The target was a hydrophobin from Pyricularia.

Target sequence: MRSFYFALLLAPTAVLSVEININPGTGELCCDQGTPDSSESCKGLGLNSYCCSQARNDNRGGCDPPRIEIFNVGRTVTSFVQGGTCKRTDSQKNVYNAFIGCAK

Starting minibinder sequence: QTLQELLDEMLDLVDAFSADPHAFDYEISVSPLPGGRMKVRLRVREGGRSMEMSAVMPDTPESRAAVRELRRRARRRARQ

Computed backbone of the complex, before any changes:
Amino acid sequence: MRSFYFALLLAPTAVLSVEININPGTGELCCDQGTPDSSESCKGLGLNSYCCSQARNDNRGGCDPPRIEIFNVGRTVTSFVQGGTCKRTDSQKNVYNAFIGCAK
Amino acid sequence: QTLQELLDEMLDLVDAFSADPHAFDYEISVSPLPGGRMKVRLRVREGGRSMEMSAVMPDTPESRAAVRELRRRARRRARQ
């Protein structure tokens, strides 16, 4: 298997991935379509739970088209789940350790 | 996935994080790992918000050059 390019094209690139750790926050942020939270902290506030980044949804740029493909919906995040995390992997194999945000 | 593509992805995330490219701070560090590897960390802060990224790569001259390029591009963004 002398440096088979097919093997190189399929395997070694997965080793060079980005791991992103996102601290929780509030604001006009880019989040996913919805993420269950077993603590029900958001539900206790009359809100829904989402996996969120701190990518901004503002006049410099929005969530559509997404700057980070898995956080493609702008939401007004008013609180977050203490210790609540969500792990997501994008099509480039980057791993996001994001937070659970509460929004409408 | 190439080193160039990895650099582009990390910098796209910096751009998506920053509300004001003139007002953020960054830190890049390199840590050795077993097996001739290294971990590159990029931490970005803007006010009370922060994000950290990391990548593991072989500790080679090519990887070190990629980190120098990452430092240059991040510095350029911080000055904008």
């Amino acid at each position: 298997m002398r440096s088979f390019y097919f093997a190189l094209l399929l395997a070694p690139t997965a080793v060079l991935s980005v791991e992103i750790n996102i601290n929780p926050g509030t604001g006009e942020l880019c989040c996913d379509q919805g993420t269950p939270d077993s603590s029900e902290s958001c539900k206790g506030l009359g809100l829904n739970s989402y996996c969120c980044s701190q990518a901004r949804n503002d006049n410099r740029g929005g969530c559509d088209p997404p700057r980070i493909e898995i956080f493609n919906v702008g939401r007004t995040v008013t609180s977050f789940v203490q210790g609540g995390t969500c792990k997501r992997t994008d099509s480039q194999k980057n791993v996001y350790n994001a937070f659970i945000g509460c929004a409408k | 996935q190439t080193l160039q593509e990895l650099l582009d992805e990390m910098l796209d995330l910096v751009d998506a994080f920053s509300a004001d490219p003139h007002a953020f701070d960054y830190e890049i560090s390199v840590s050795p790992l077993p097996g001739g590897r290294m971990k590159v960390r990029l931490r970005v802060r803007e006010g009370g918000r922060s994000m950290e990224m990391s990548a593991v790569m072989p500790d080679t001259p090519e990887s070190r050059a990629a980190v120098r390029e990452l430092r240059r591009r991040a510095r350029r963004r911080a000055r904008q």

All structures and binding outcomes here were estimated by computation, and none was measured.

The first step was L13P + S54T. The binder's helical Leu13 packed against the target's Ile20, Ile68 and Tyr96, and its Ser54, in a strand, made backbone hydrogen bonds with the target's Glu19. The predicted verdict for binding was impairment. The variant could not be placed reliably on the target. Proline disrupts helices and was the likelier culprit, although the mutations were not separated.

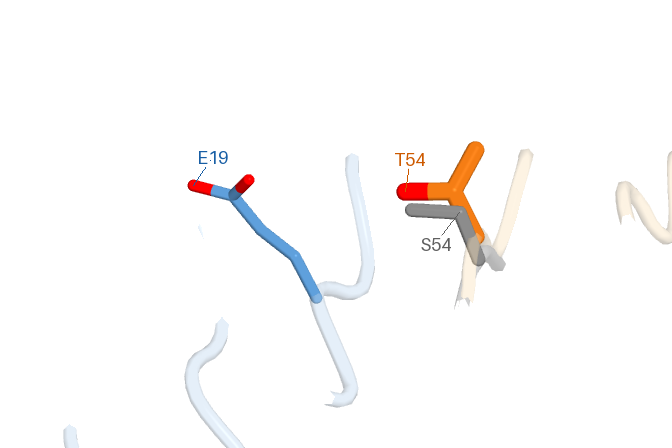
S54T beside the target's Glu19, with the old side chain in gray, the new one in orange and target residues in blue. Throughout, dashed lines are the polar contacts of just the one model drawn; the text goes by what most predictions agree on, which may be fewer bonds.

S54N changed the same Glu19-paired serine on its own. This was likely a better binder than the starting design, and it became the baseline. Asn54 kept the same backbone pairing, so the contacts did not explain the gain.

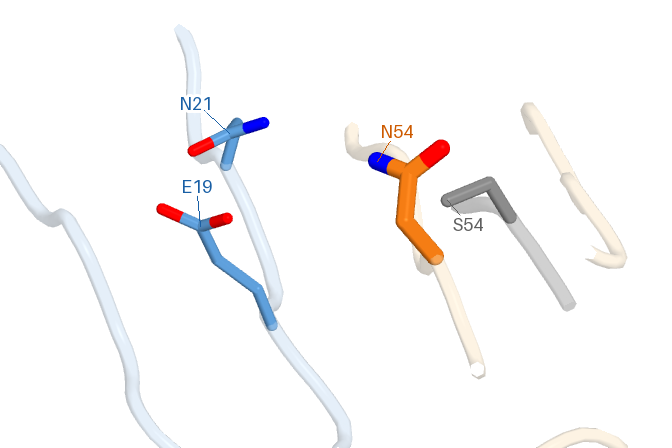
S54N with the target's Glu19 and Asn21.

In D15W + V56I, the binder's Asp15 had a backbone hydrogen bond with the target's Arg67, while its Val56 paired with the target's Leu16 and Ser17 and packed against Leu16. The resulting complex was predicted to be less stable. Both new residues only grazed those partners, and the binder's Leu13 and Ala16 lost their packing on the target's Ile68 and Arg67, respectively. Added bulk at either site may have loosened the fit.

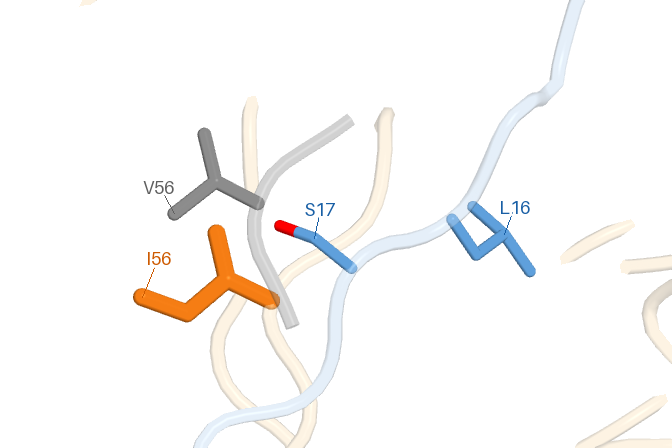
V56I with the target's Leu16 and Ser17.

A19K + M53N altered the binder's Ala19, which touched the target's Arg56 and Arg60, and its Met53, which lay against the target's Val18 and Ile20. According to the prediction, the pair made the binder far worse at holding the target. No reliable binding pose emerged. A short polar asparagine would poorly cover two hydrophobic residues, though the lysine's share was unknown.

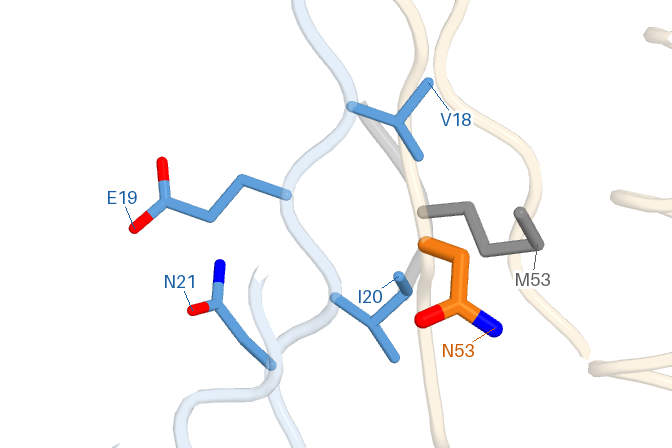
M53N, laid onto the earlier design's pose, with the target's Val18, Glu19, Ile20 and Asn21.

E9L replaced a helical glutamate that hydrogen-bonded to the target's Asn94 but sat near the like charge of its Asp90. The computed verdict was improvement, and the mutation was carried forward. Leu9 lightly touched the target's Val18, Ile20, Asn94 and Tyr96, and the binder's Ala16 gained packing on the target's Ala55. Removing the repulsion beside a largely hydrophobic patch probably outweighed the lost hydrogen bond.

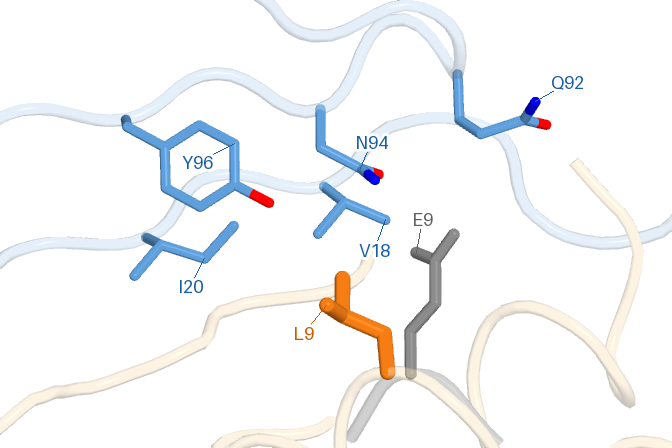
E9L with the target's Val18, Ile20, Gln92, Asn94 and Tyr96.

Q1R changed the binder's first residue, whose backbone bonded to that of the target's Val15. The variant was likely on par with the baseline and was not kept. Arg1 packed against the target's Val15 and Val18 and hydrogen-bonded to Asn94 and the backbones of Gln92 and Lys93. Contacts from a flexible chain end may have been too transient to help.

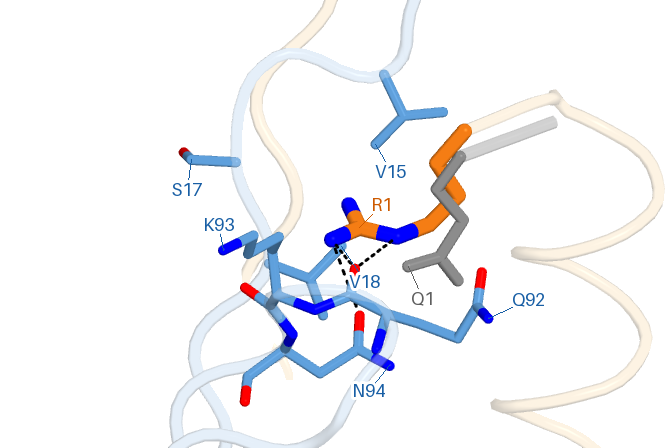
Q1R with the target's Val15, Ser17, Val18, Gln92, Lys93 and Asn94.

F17N removed a binder ring that rested on the target's Gln54. Following this mutation, the modelled complex was less stable. Asn17 scarcely reached Gln54, and the binder's Ser18 lost a backbone hydrogen bond with the target's Arg60. The ring had probably supplied a broad packing surface and steadied the adjoining loop.

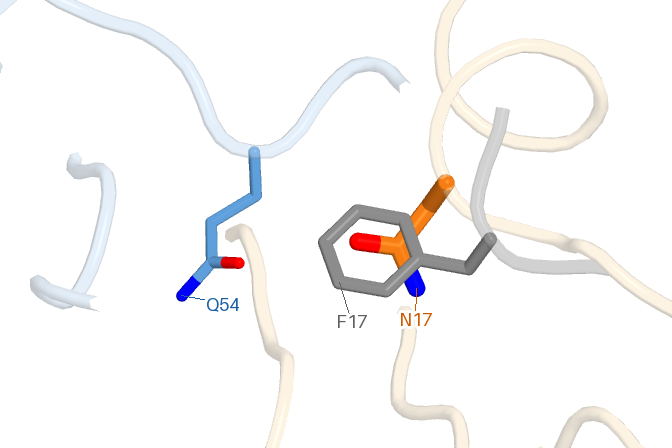
F17N with the target's Gln54.

T2I + M53F changed the binder's Thr2, which touched the target's Pro12, and again Met53, over the target's Val18 and Ile20. The prediction made this binder worse at holding the target. Ile2 merely brushed the target's Ala11, Ala14 and Val15, while Phe53 kept both of methionine's partners. A rigid ring may have fitted less well than a flexible chain, but T2I could also have contributed.

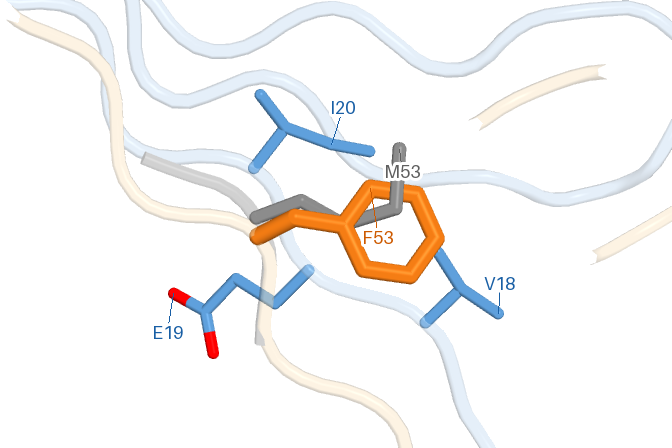
M53F with the target's Val18, Glu19 and Ile20.

S18T + A19R altered a binder loop in which Ser18 hydrogen-bonded to the target's Arg60 and Ala19 packed against its Arg56. The predicted verdict was improvement, and both mutations joined the baseline. Thr18 made a backbone hydrogen bond with Arg56. Arg19 kept the packing, bonded to the backbone of the target's Gln54 and made a backbone hydrogen bond with Arg60. Contacts near the binder's N-terminus also shifted. The richer bonding plausibly anchored the loop despite the added positive charge, but neither mutation could be credited alone.

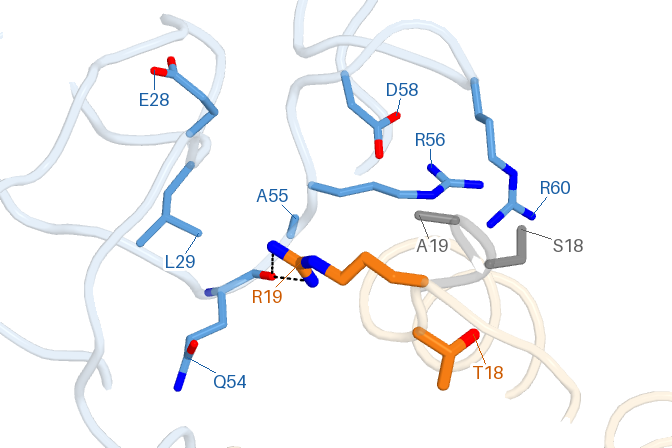
S18T + A19R with the target's Glu28, Leu29, Gln54, Ala55, Arg56, Asp58 and Arg60.

E52Y changed a binder strand residue whose backbone paired with the target's Asn21. The result was likely a poorer binder than the baseline. Tyr52 kept the pairing and added packing on Asn21, so the contacts offered no clear reason for the loss.

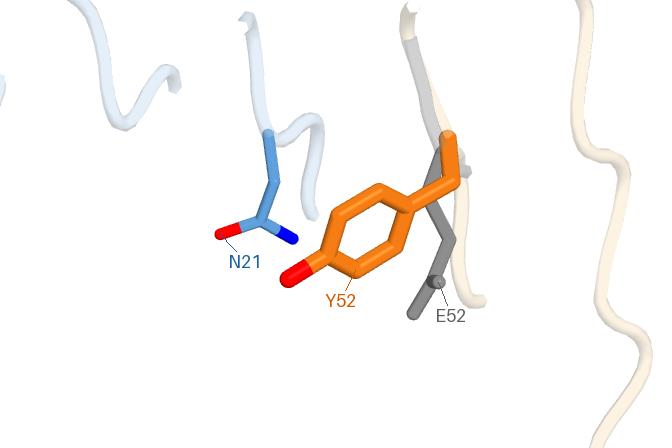
E52Y with the target's Asn21.

In A23S + S50P, the binder's Ala23 had no lasting target contact, whereas its Ser50 paired backbone to backbone with the target's Asn23. The complex was predicted to be far less stable. Ser23 likewise made no lasting contact. Pro50 still hydrogen-bonded to Asn23 but lost the pairing, and binder residues 15, 16 and 18 lost their bonds to the target's Arg56. Proline lacks a backbone NH, which made it the probable cause.

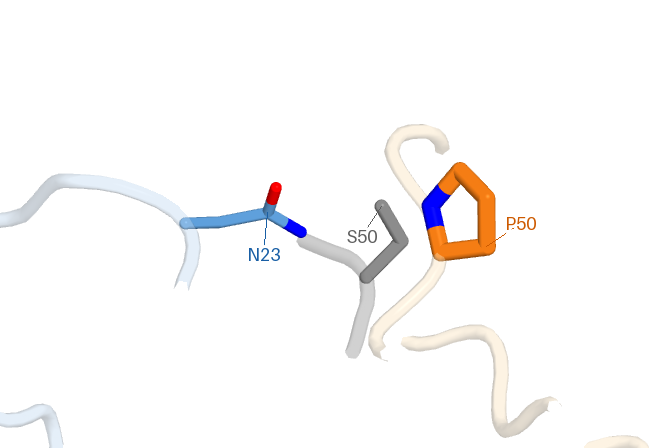
S50P, with the old binder laid onto the new pose, beside the target's Asn23.

L9W + M10I changed the binder's Leu9, now resting on the target's Asn94, and its Met10, which grazed the target's Val18. According to the prediction, the binder was no better or worse at holding the target, and the baseline stood. Trp9 packed against Val18, Ile20 and Asn94, Ile10 had no lasting contact, and the binder's N-terminus traded partners. The site apparently had room for a ring, though gains and losses may have cancelled.

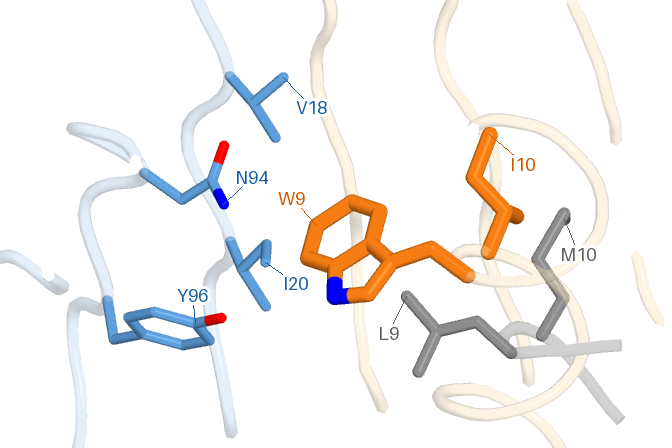
L9W + M10I with the target's Val18, Ile20, Asn94 and Tyr96.

M53Y revisited the binder methionine over the target's Val18 and Ile20, this time alone. The computed verdict was severe impairment. Tyr53 still touched both residues, but the pose shifted, and the binder's Gln1 and Leu3 lost their contacts with the target's Leu16. Together with the asparagine and phenylalanine variants, this suggested a site suited to a slim, flexible, nonpolar side chain.

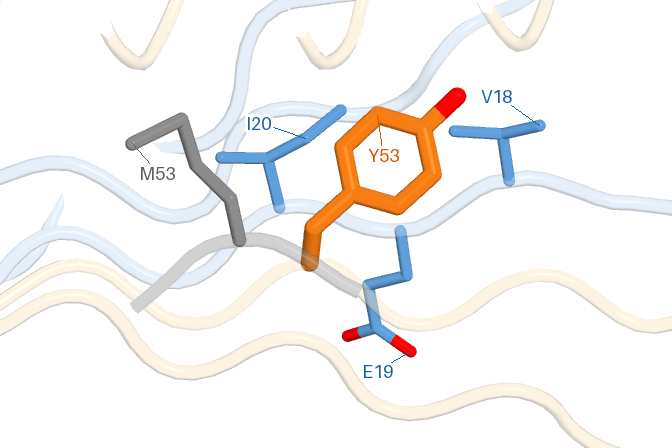
M53Y with the target's Val18, Glu19 and Ile20.

D15N neutralized a binder aspartate that now made a backbone hydrogen bond with the target's Arg56. The variant was likely on par with the baseline and was set aside. Asn15 kept the bond, suggesting that the negative charge mattered little despite the arginines nearby.

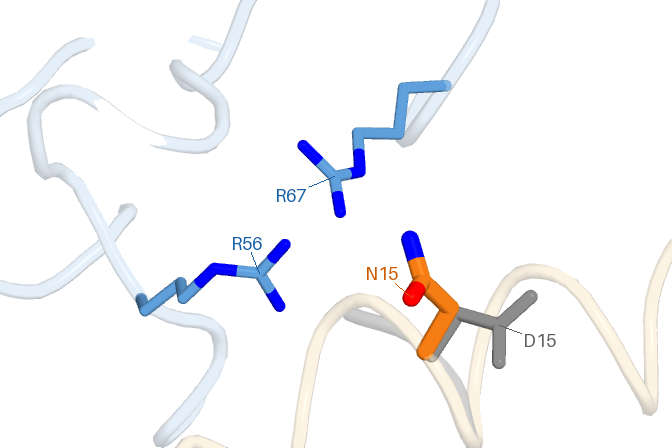
D15N with the target's Arg56 and Arg67.

D20A trimmed a binder loop residue with no lasting target contact. The modelled complex was about equally stable, and the mutation was not adopted. Ala20 also stayed clear of the target, which probably explained the indifference.

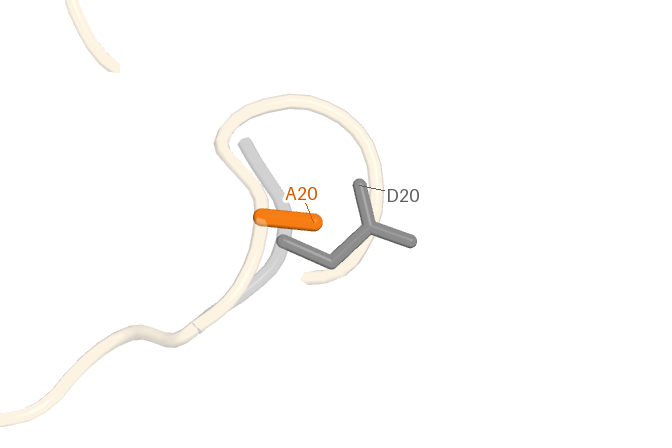
D20A, with no target residue close enough to be drawn.

L6V shortened a helical binder residue that packed against the target's Leu16, Ser17 and Val18. The prediction left the binder no better or worse at holding the target, so leucine stayed. Val6 kept Leu16 and Val18. The binder's Ala55 lost contact with Val18, but its Leu9 gained one there and its Leu13 reached the target's Tyr96, so repacking may have compensated.

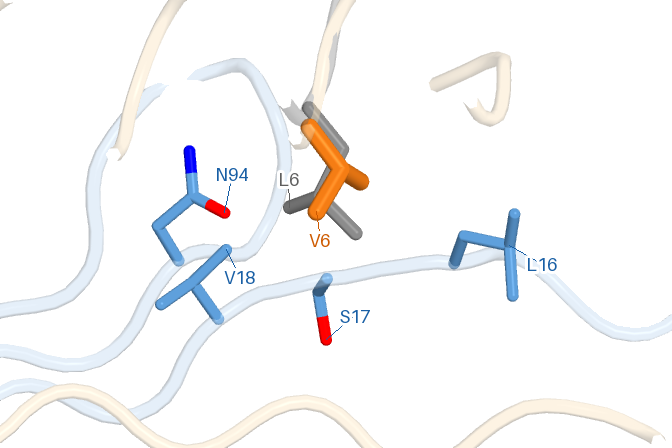
L6V with the target's Leu16, Ser17, Val18 and Asn94.

R19H replaced the binder arginine that touched the target's Gln54, Arg56 and Arg60. The predicted verdict was essentially no change, and arginine was retained. His19 lost the Arg60 bond but packed against Arg56 and hydrogen-bonded to the backbones of Gln54 and Arg56. Packing and hydrogen bonding thus seemed more important here than a full positive charge.

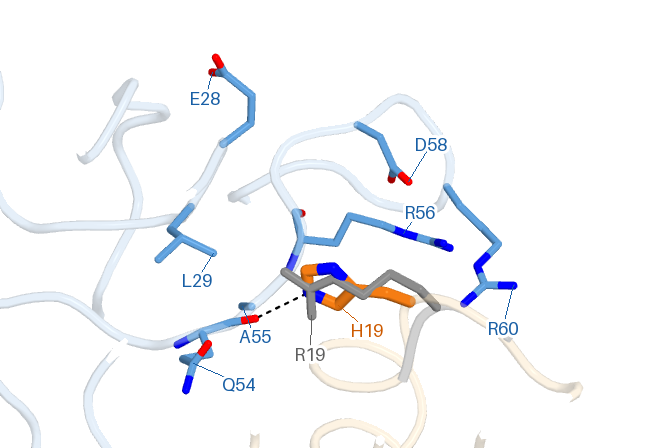
R19H with the target's Glu28, Leu29, Gln54, Ala55, Arg56, Asp58 and Arg60.

The best design overall carried E9L + S18T + A19R + S54N. It had a confidently modelled interface and was predicted to bind far better than the starting design.

Final sequence: QTLQELLDLMLDLVDAFTRDPHAFDYEISVSPLPGGRMKVRLRVREGGRSMEMNAVMPDTPESRAAVRELRRRARRRARQ

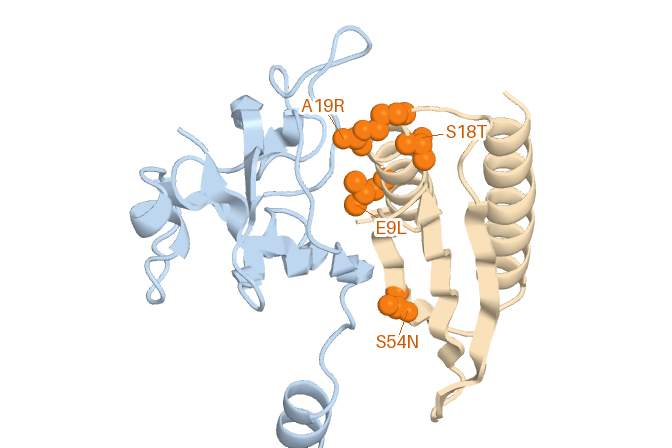
The whole final complex, with the target in pale blue, the binder in pale orange and side chains that differ from the start as orange spheres.

The predictions favored a binder strand paired with the target's Glu19, Asn21 and Asn23 through binder positions 54, 52 and 50. Asparagine was preferred to serine at 54, and glutamate to tyrosine at 52. They also favored nonpolar cover for the target's Leu16, Val18, Ile20 and Ile68, supplied by Met53 and the helical Leu6 and Leu13, with valine tolerated at 6. Position 9, near the target's Asp90, did better with a hydrophobic side chain than with an acid.

At the target's loop from Gln54 to Arg60, the predictions favored the binder's Phe17 ring, backbone hydrogen bonds from positions 15, 16 and 18, and Thr18 combined with a residue at 19 able to pack and hydrogen-bond, such as arginine or histidine. The features to avoid were tyrosine at 53 and a small polar residue at 17. Evidence from paired mutations also argued against proline in the helix or paired strand, asparagine or phenylalanine at 53, and added bulk at 15 and 56 together.